User: How can an antibody grip a surface that mixes greasy side chains, acidic groups and exposed backbone? The target is a bacterial DUF5615 domain-containing protein.

Target: MKVEQRQMIERVIAREAIKGLLADDFKISVFDGEQTTLADSIDAAAIEAAMFTTDEDQLHVTHKHVNEKGWVLFIYGNDGHDVIADHTTNMEQSLKGASELADKIADEDPATLAQVLANLAQDLAREDHLPAD

Starting Fv: VH: DVQLQESGPSLVKPSQTLSLTCSVTGDTTGNGQWSWIRKFPGNRLEYMGYVDVNDETVYNPSLKSRISITRDTSKNQYYLDLNSVTTEDTATYYCANNLPYYWGQGTLVTVSA VL: DIVLTQSPATLSVTPGNSVSLSCRASQSIRYKLHWYQQKSHESPRLLIKYSNKLVSGIPSRFSGSGSGTDFTLSINSVETEDFGMYFCQQSYSSPSTFGGGTKLEIK

A model of the two together, with the target as the first chain:
């Protein structure tokens, strides 16, 4: 797998994670392993734009309405589908879409994977931003 | 950066409860889990458990009936209670965050009659 | 519980030479393997997280590799400050567990 293909997989899974977190009414801060680069955002495009500048990101989330927090760790540069390395247990439901996509990509045979990667490249080229709440 | 510091008794009698406090200072932005880890004589490390940002706990099953980890966010402290100790609980106890990334300096607790 | 087996138990090395330390898991832990150094009278220090990610402030002579069950910590050109204990830790399955350690000592 080429680096660009792995990075596309990582980005698409991250988009699904952001989508799920925002859909569950979380605000998202981005910590790149050294500093917070975006705080308390609900703007999916801004969140994604703040990611991928180091070899890791942490999404720190707070719920808009209740006292609930969460944490999601992204580690880049391995197999792509494994990009979500860890999270607090309360994030499982919000990350369900990202986890299902990651599992689907991990289970693809080589021939089907070539088509999946082509579709991901096309989807990334067409997307302007993730849906906002 | 985060700094962690253990405090509590260095000597505890068998059958008593071992109670330790971890005081946390510095930037806690990246902290999602507050854990206790102990090192036995002979260099064996045991991950005891953690409490998370929502006060949910995960304990090592070997300690489940004896261990309690709690926190007080207003004091930036979290606590270990280990009930019904024996001499086999003699160890250096560390508090730590996440993985852990940062460790306290450790406190030796001896369980002896 | 996932058992981590570190080998060798003791590794004697002359400063300037390179070494590799092994950690093997009793079942797959993907990339959730971390390496710590503990010198005498000090707390453990995280060196490598998630198999191959060097922690900020750790010298670049340290590196990690592996996935699944077989993991390696490499030290290129060992320096005198590198002697001490090395532990691996898995965070894949609860309870998190540590290996028994490898003592790196001067030859």

Advisor: It must cover nonpolar patches while finding partners for the polar groups it buries. All structures and binding effects here are computed, not measured. Numbering is sequential along each chain; H: and L: mark the binder's heavy and light chains, and target residues have no prefix. The template is the best design so far.

User: H:Gly32 has no steady contact, and H:Val53 rests against Lys69. What do H:G32V and H:V53I do to binding?

Advisor: They enhance predicted binding, and this variant becomes the template. H:Val32 meets Trp71, while H:Ile53 spans Lys69, Gly70 and Thr88. Added nonpolar contact probably helps, though neither edit is isolated.

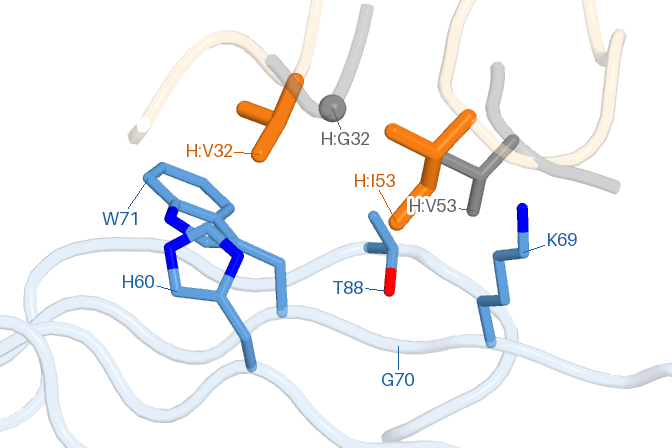
H:V53I and H:G32V near Lys69, Gly70, Trp71 and Thr88, with old side chains gray, new ones orange and target residues blue. In every panel, a dashed line is a polar contact in that particular model; only those that persist from model to model count as bonds in the text.

User: H:Asn54, beside that isoleucine, hydrogen-bonds to the Lys69 backbone. Are H:I53T and H:N54E beneficial?

Advisor: No, they are predicted to be strongly detrimental. H:Glu54 keeps the bond and reaches Asn90, but H:Thr53 loses steady contact and the binder shifts. Threonine may be too small and polar here.

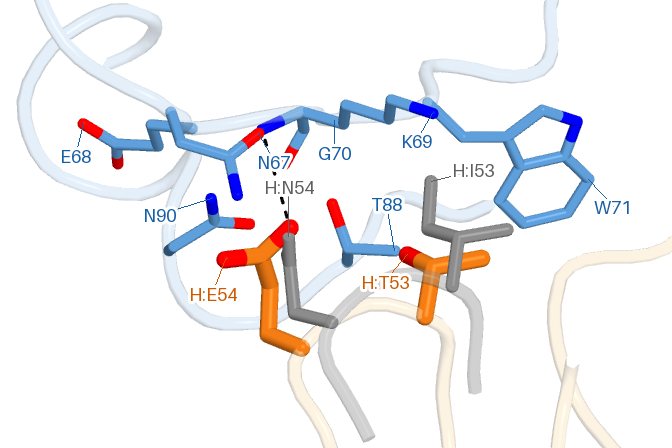
H:N54E and H:I53T near Lys69, Gly70, Thr88 and Asn90.

User: H:Gly30 grazes Gln58 and His60, H:Asn54 bonds to Lys69, and L:Tyr31 and L:Lys32 bond to the backbones of Asp82 and Ala85, respectively. Is a variant with H:G30A, H:N54S, L:Y31L and L:K32E worse?

Advisor: Yes, far worse in the prediction. H:Ala30 meets Phe31, but those backbone bonds vanish, and L:Leu31 retains only Asn78. Glutamate cannot replace lysine as a hydrogen-bond donor, which plausibly contributes.

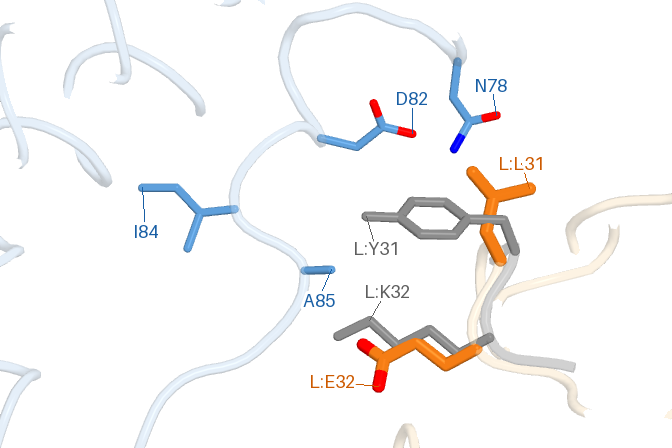
L:Y31L and L:K32E near Asn78, Asp82 and Ala85.

User: H:Val32 touches Trp71, and H:Ile53 covers Lys69, Gly70 and Thr88. Do H:V32F and H:I53R gain or lose affinity?

Advisor: They lose predicted affinity. H:Phe32 extends to His60 and Gly70 as well as Trp71, but H:Arg53 merely brushes His60. The ring's wider reach apparently cannot offset losing isoleucine's fit.

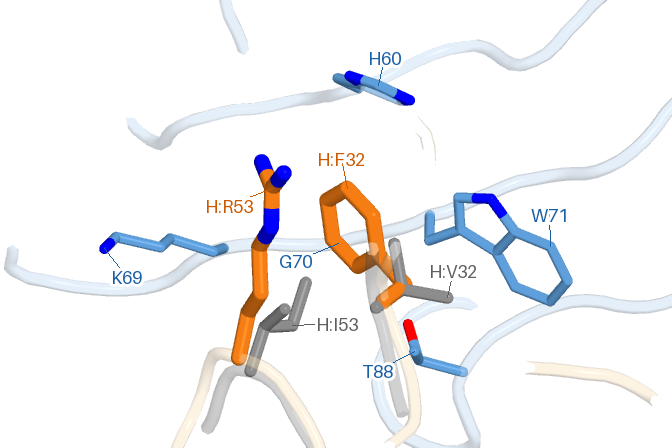
H:V32F and H:I53R near His60, Lys69, Gly70 and Trp71.

User: H:Thr29 touches Phe31, and H:Ile53 sits by Lys69. L:Tyr50 covers Leu73 and Ile75, while L:Lys53 touches Ile75 and bonds to the Tyr76 backbone. Can H:T29I, H:I53Y, L:Y50W and L:K53I out-bind the template?

Advisor: No, they are predicted to fall far short. The complex has no reliable arrangement, so new contacts are unknown. Crowding by larger rings or loss of the lysine donor could be responsible.

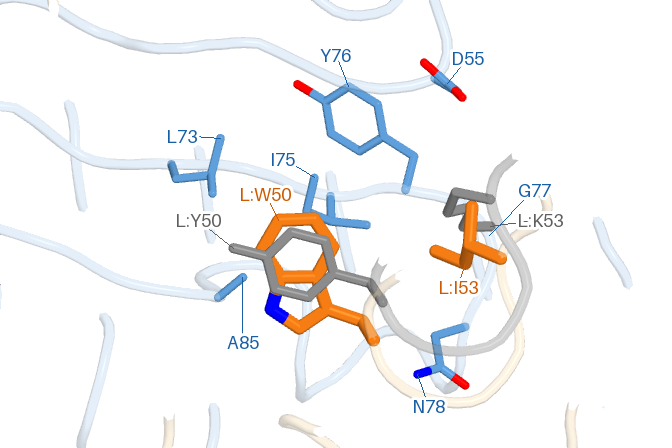
L:Y50W and L:K53I near Leu73, Ile75 and Tyr76.

User: What do L:Y50E and L:K53M do at those same light-chain positions, by Leu73, Ile75 and Tyr76?

Advisor: They severely impair modelled binding, again leaving the binder's placement uncertain. Glutamate is probably a poor cover for a greasy patch, and methionine's side chain cannot donate lysine's hydrogen bond.

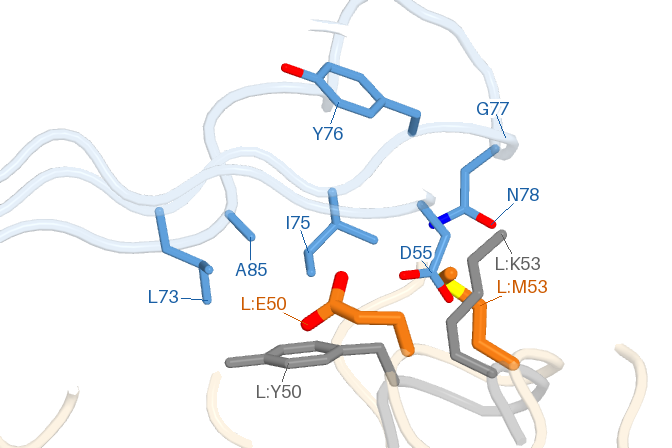
L:K53M and L:Y50E near Leu73, Ile75 and Tyr76.

User: H:Gly30 skims Gln58 and His60, and L:Asn52 now only skims Asn78. Are H:G30T and L:N52S beneficial?

Advisor: No, they are computed to be about neutral, so the template stays. H:Thr30 meets Phe31 and His60, while L:Ser52 remains marginal. H:Thr29 releases Phe31 and H:Ile53 releases Thr88, perhaps cancelling any gain.

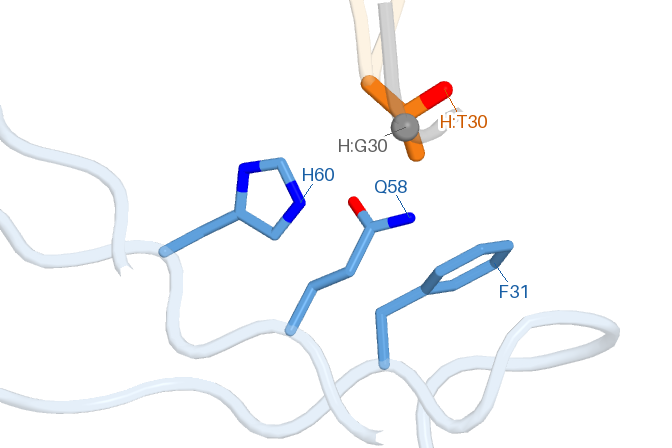
H:G30T near Phe31, Gln58 and His60.

User: H:Val32 touches Trp71, L:Tyr31 and L:Lys32 bond to Asp82 and Ala85, and L:Tyr50 covers Leu73 and Ile75. Is a variant with H:V32I, L:Y31F, L:K32G and L:Y50F worse?

Advisor: Yes, its predicted binding is weaker. H:Ile32 and L:Phe50 preserve the nonpolar contacts. However, L:Phe31 lies against Asp82 without a hydroxyl to bond with, and L:Gly32 loses Ala85. The missing backbone bonds are the likeliest cost.

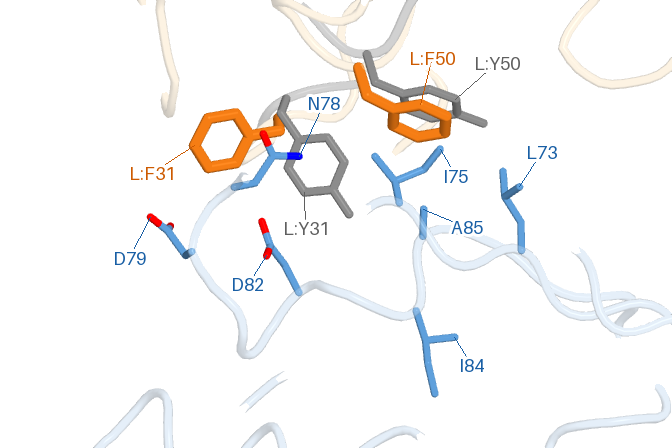
L:Y31F and L:Y50F near Leu73, Ile75, Asp82 and Ala85.

User: H:Asn54 still bonds to the Lys69 backbone. Does H:N54R gain or lose affinity?

Advisor: It gains predicted affinity and becomes the template. H:Arg54 gives up that bond, lies along Thr88 and Asn90, and hydrogen-bonds to Asn90; elsewhere, H:Tyr101 bonds to Glu56. Arginine's reach probably helps, despite H:Arg71 now approaching the like-charged Lys69.

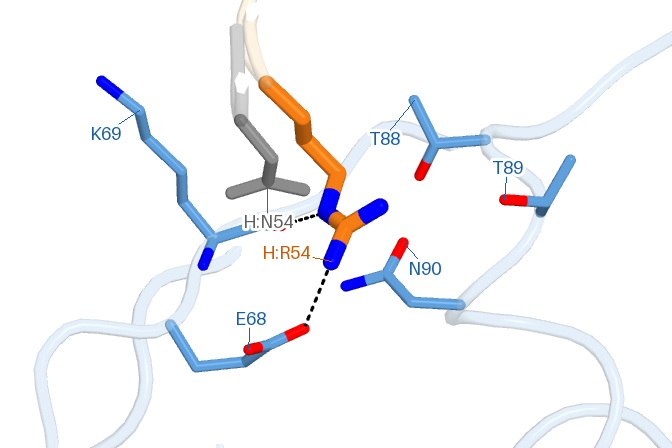
H:N54R near Lys69, Thr88 and Asn90.

User: Given that bond from H:Tyr101 to Glu56, can H:Y101N out-bind the template?

Advisor: No, the prediction is roughly a tie, and tyrosine stays. H:Asn101 makes no steady contact, and H:Arg54 loses its Asn90 bond. Neither bond seems essential, so the contacts do not fully explain arginine's earlier benefit.

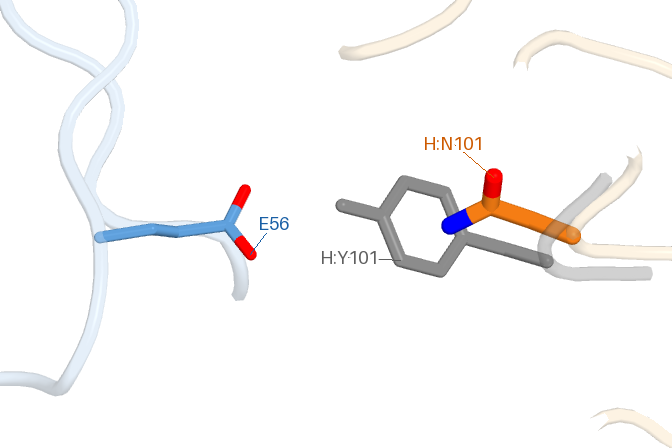
H:Y101N near Glu56.

User: H:Gly30 grazes Phe31, Gln58 and His60, and H:Gln33 grazes Trp71 and Asp86. H:Arg54 bonds to Asn90, while L:Ser96 has no steady partner. What do H:G30H, H:Q33R, H:R54N and L:S96L do?

Advisor: They enhance predicted binding, giving a new template. H:His30 settles against Phe31 and His60. H:Arg33 forms a salt bridge with Asp86 and bonds to the His87 backbone. The restored H:Asn54 bonds to both Lys69 and Asn90, while L:Leu96 stays out of contact. Charge pairing is a plausible contributor, but no edit can take sole credit.

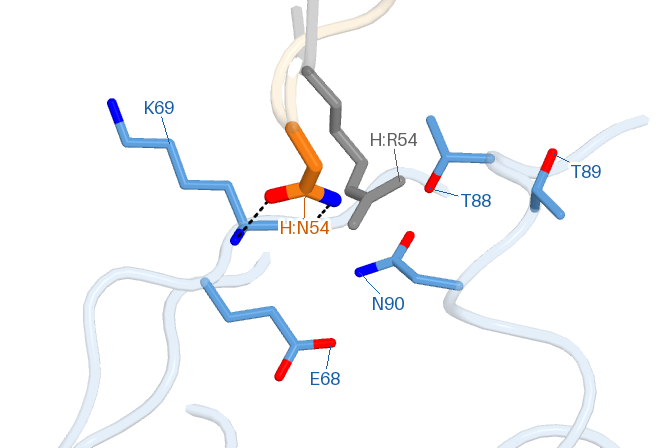
H:R54N near Lys69, Thr88 and Asn90.

User: H:Val32 touches Trp71, H:Ile53 covers Lys69 and Gly70, H:Asn54 bonds to Lys69 and Asn90, and framework residue L:Lys49 pairs with Glu56. Are H:V32P, H:I53V, H:N54P and L:K49R beneficial?

Advisor: No, they are expected to be highly detrimental. H:Pro32 keeps Trp71 and L:Arg49 keeps the salt bridge, but H:Val53 loosens and H:Pro54 touches Asn90 without bonding. The binder shifts, losing backbone bonds to His87 and Asp82. Proline's rigidity may distort the loops.

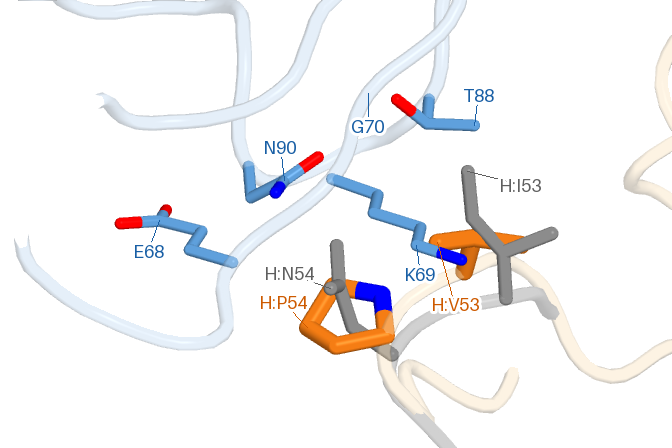
H:I53V and H:N54P near Lys69, Gly70 and Asn90.

User: H:Arg33 pairs with Asp86, and L:Lys49 with Glu56. Is a variant with H:R33P and L:K49Q worse?

Advisor: Yes, it is predicted to be much worse, with no dependable binding geometry. Removing these positive charges probably leaves the acids unmatched, though proline could also disrupt its loop.

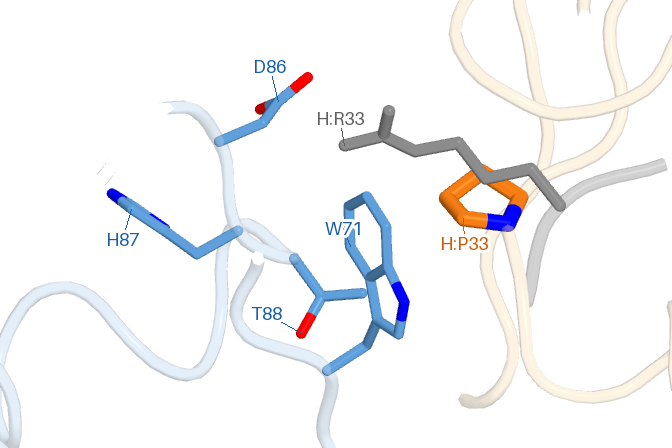
H:R33P near Asp86 and His87.

User: H:Arg33 holds Asp86 and His87, while L:Lys53 touches Asp55 and bonds to the Tyr76 backbone. Do H:R33Q and L:K53H gain or lose affinity?

Advisor: They lose computed affinity. H:Gln33 has no steady contact, and L:His53 touches Ile75 without the Tyr76 bond. Long, positive donors seem better suited, although the edits' effects cannot be separated.

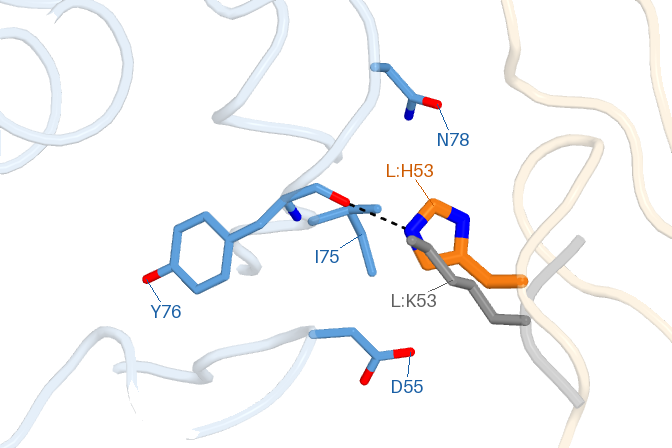
L:K53H near Asp55, Ile75 and Tyr76.

User: Which design is best overall, and what does this target want?

Advisor: The best carries H:G30H, H:G32V, H:Q33R, H:V53I and L:S96L. It is predicted to bind far better than the start, with a confidently modelled interface.

Final Fv: VH: DVQLQESGPSLVKPSQTLSLTCSVTGDTTHNVRWSWIRKFPGNRLEYMGYVDINDETVYNPSLKSRISITRDTSKNQYYLDLNSVTTEDTATYYCANNLPYYWGQGTLVTVSA VL: DIVLTQSPATLSVTPGNSVSLSCRASQSIRYKLHWYQQKSHESPRLLIKYSNKLVSGIPSRFSGSGSGTDFTLSINSVETEDFGMYFCQQSYSSPLTFGGGTKLEIK

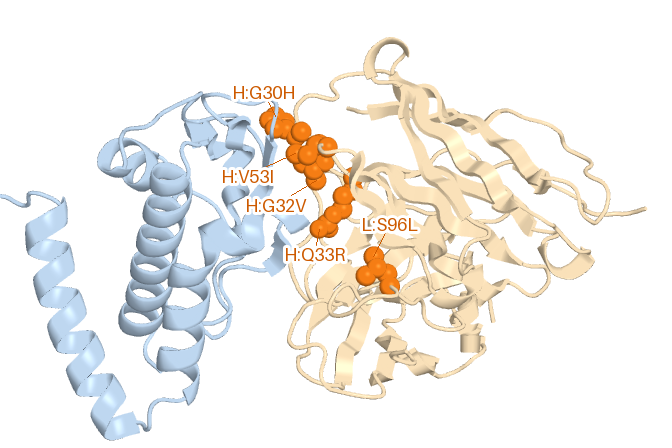
The whole final complex, with the target pale blue, the binder pale orange and side chains that differ from the start as orange spheres.

The predictions favor nonpolar cover from H:Val32 at Trp71, H:Ile53 at Lys69 and Gly70, and the L:Tyr50 ring over Leu73, Ile75 and Ala85. H:His30 adds contact with Phe31 and His60.

They also favor positive partners for the acids, H:Arg33 for Asp86 and L:Lys49 for Glu56, and side chains that donate hydrogen bonds to the backbone: L:Tyr31 to Asp82, L:Lys32 to Ala85 and L:Lys53 to Tyr76. Heavy-chain position 54 suits asparagine or arginine, reaching Asn90.

They disfavor removing those donors or charges, replacing H:Ile53 with smaller or polar residues, placing an acid at light-chain position 50, and putting proline in the contact loops. Most of these preferences are inferred from combined edits, so each position's share remains uncertain.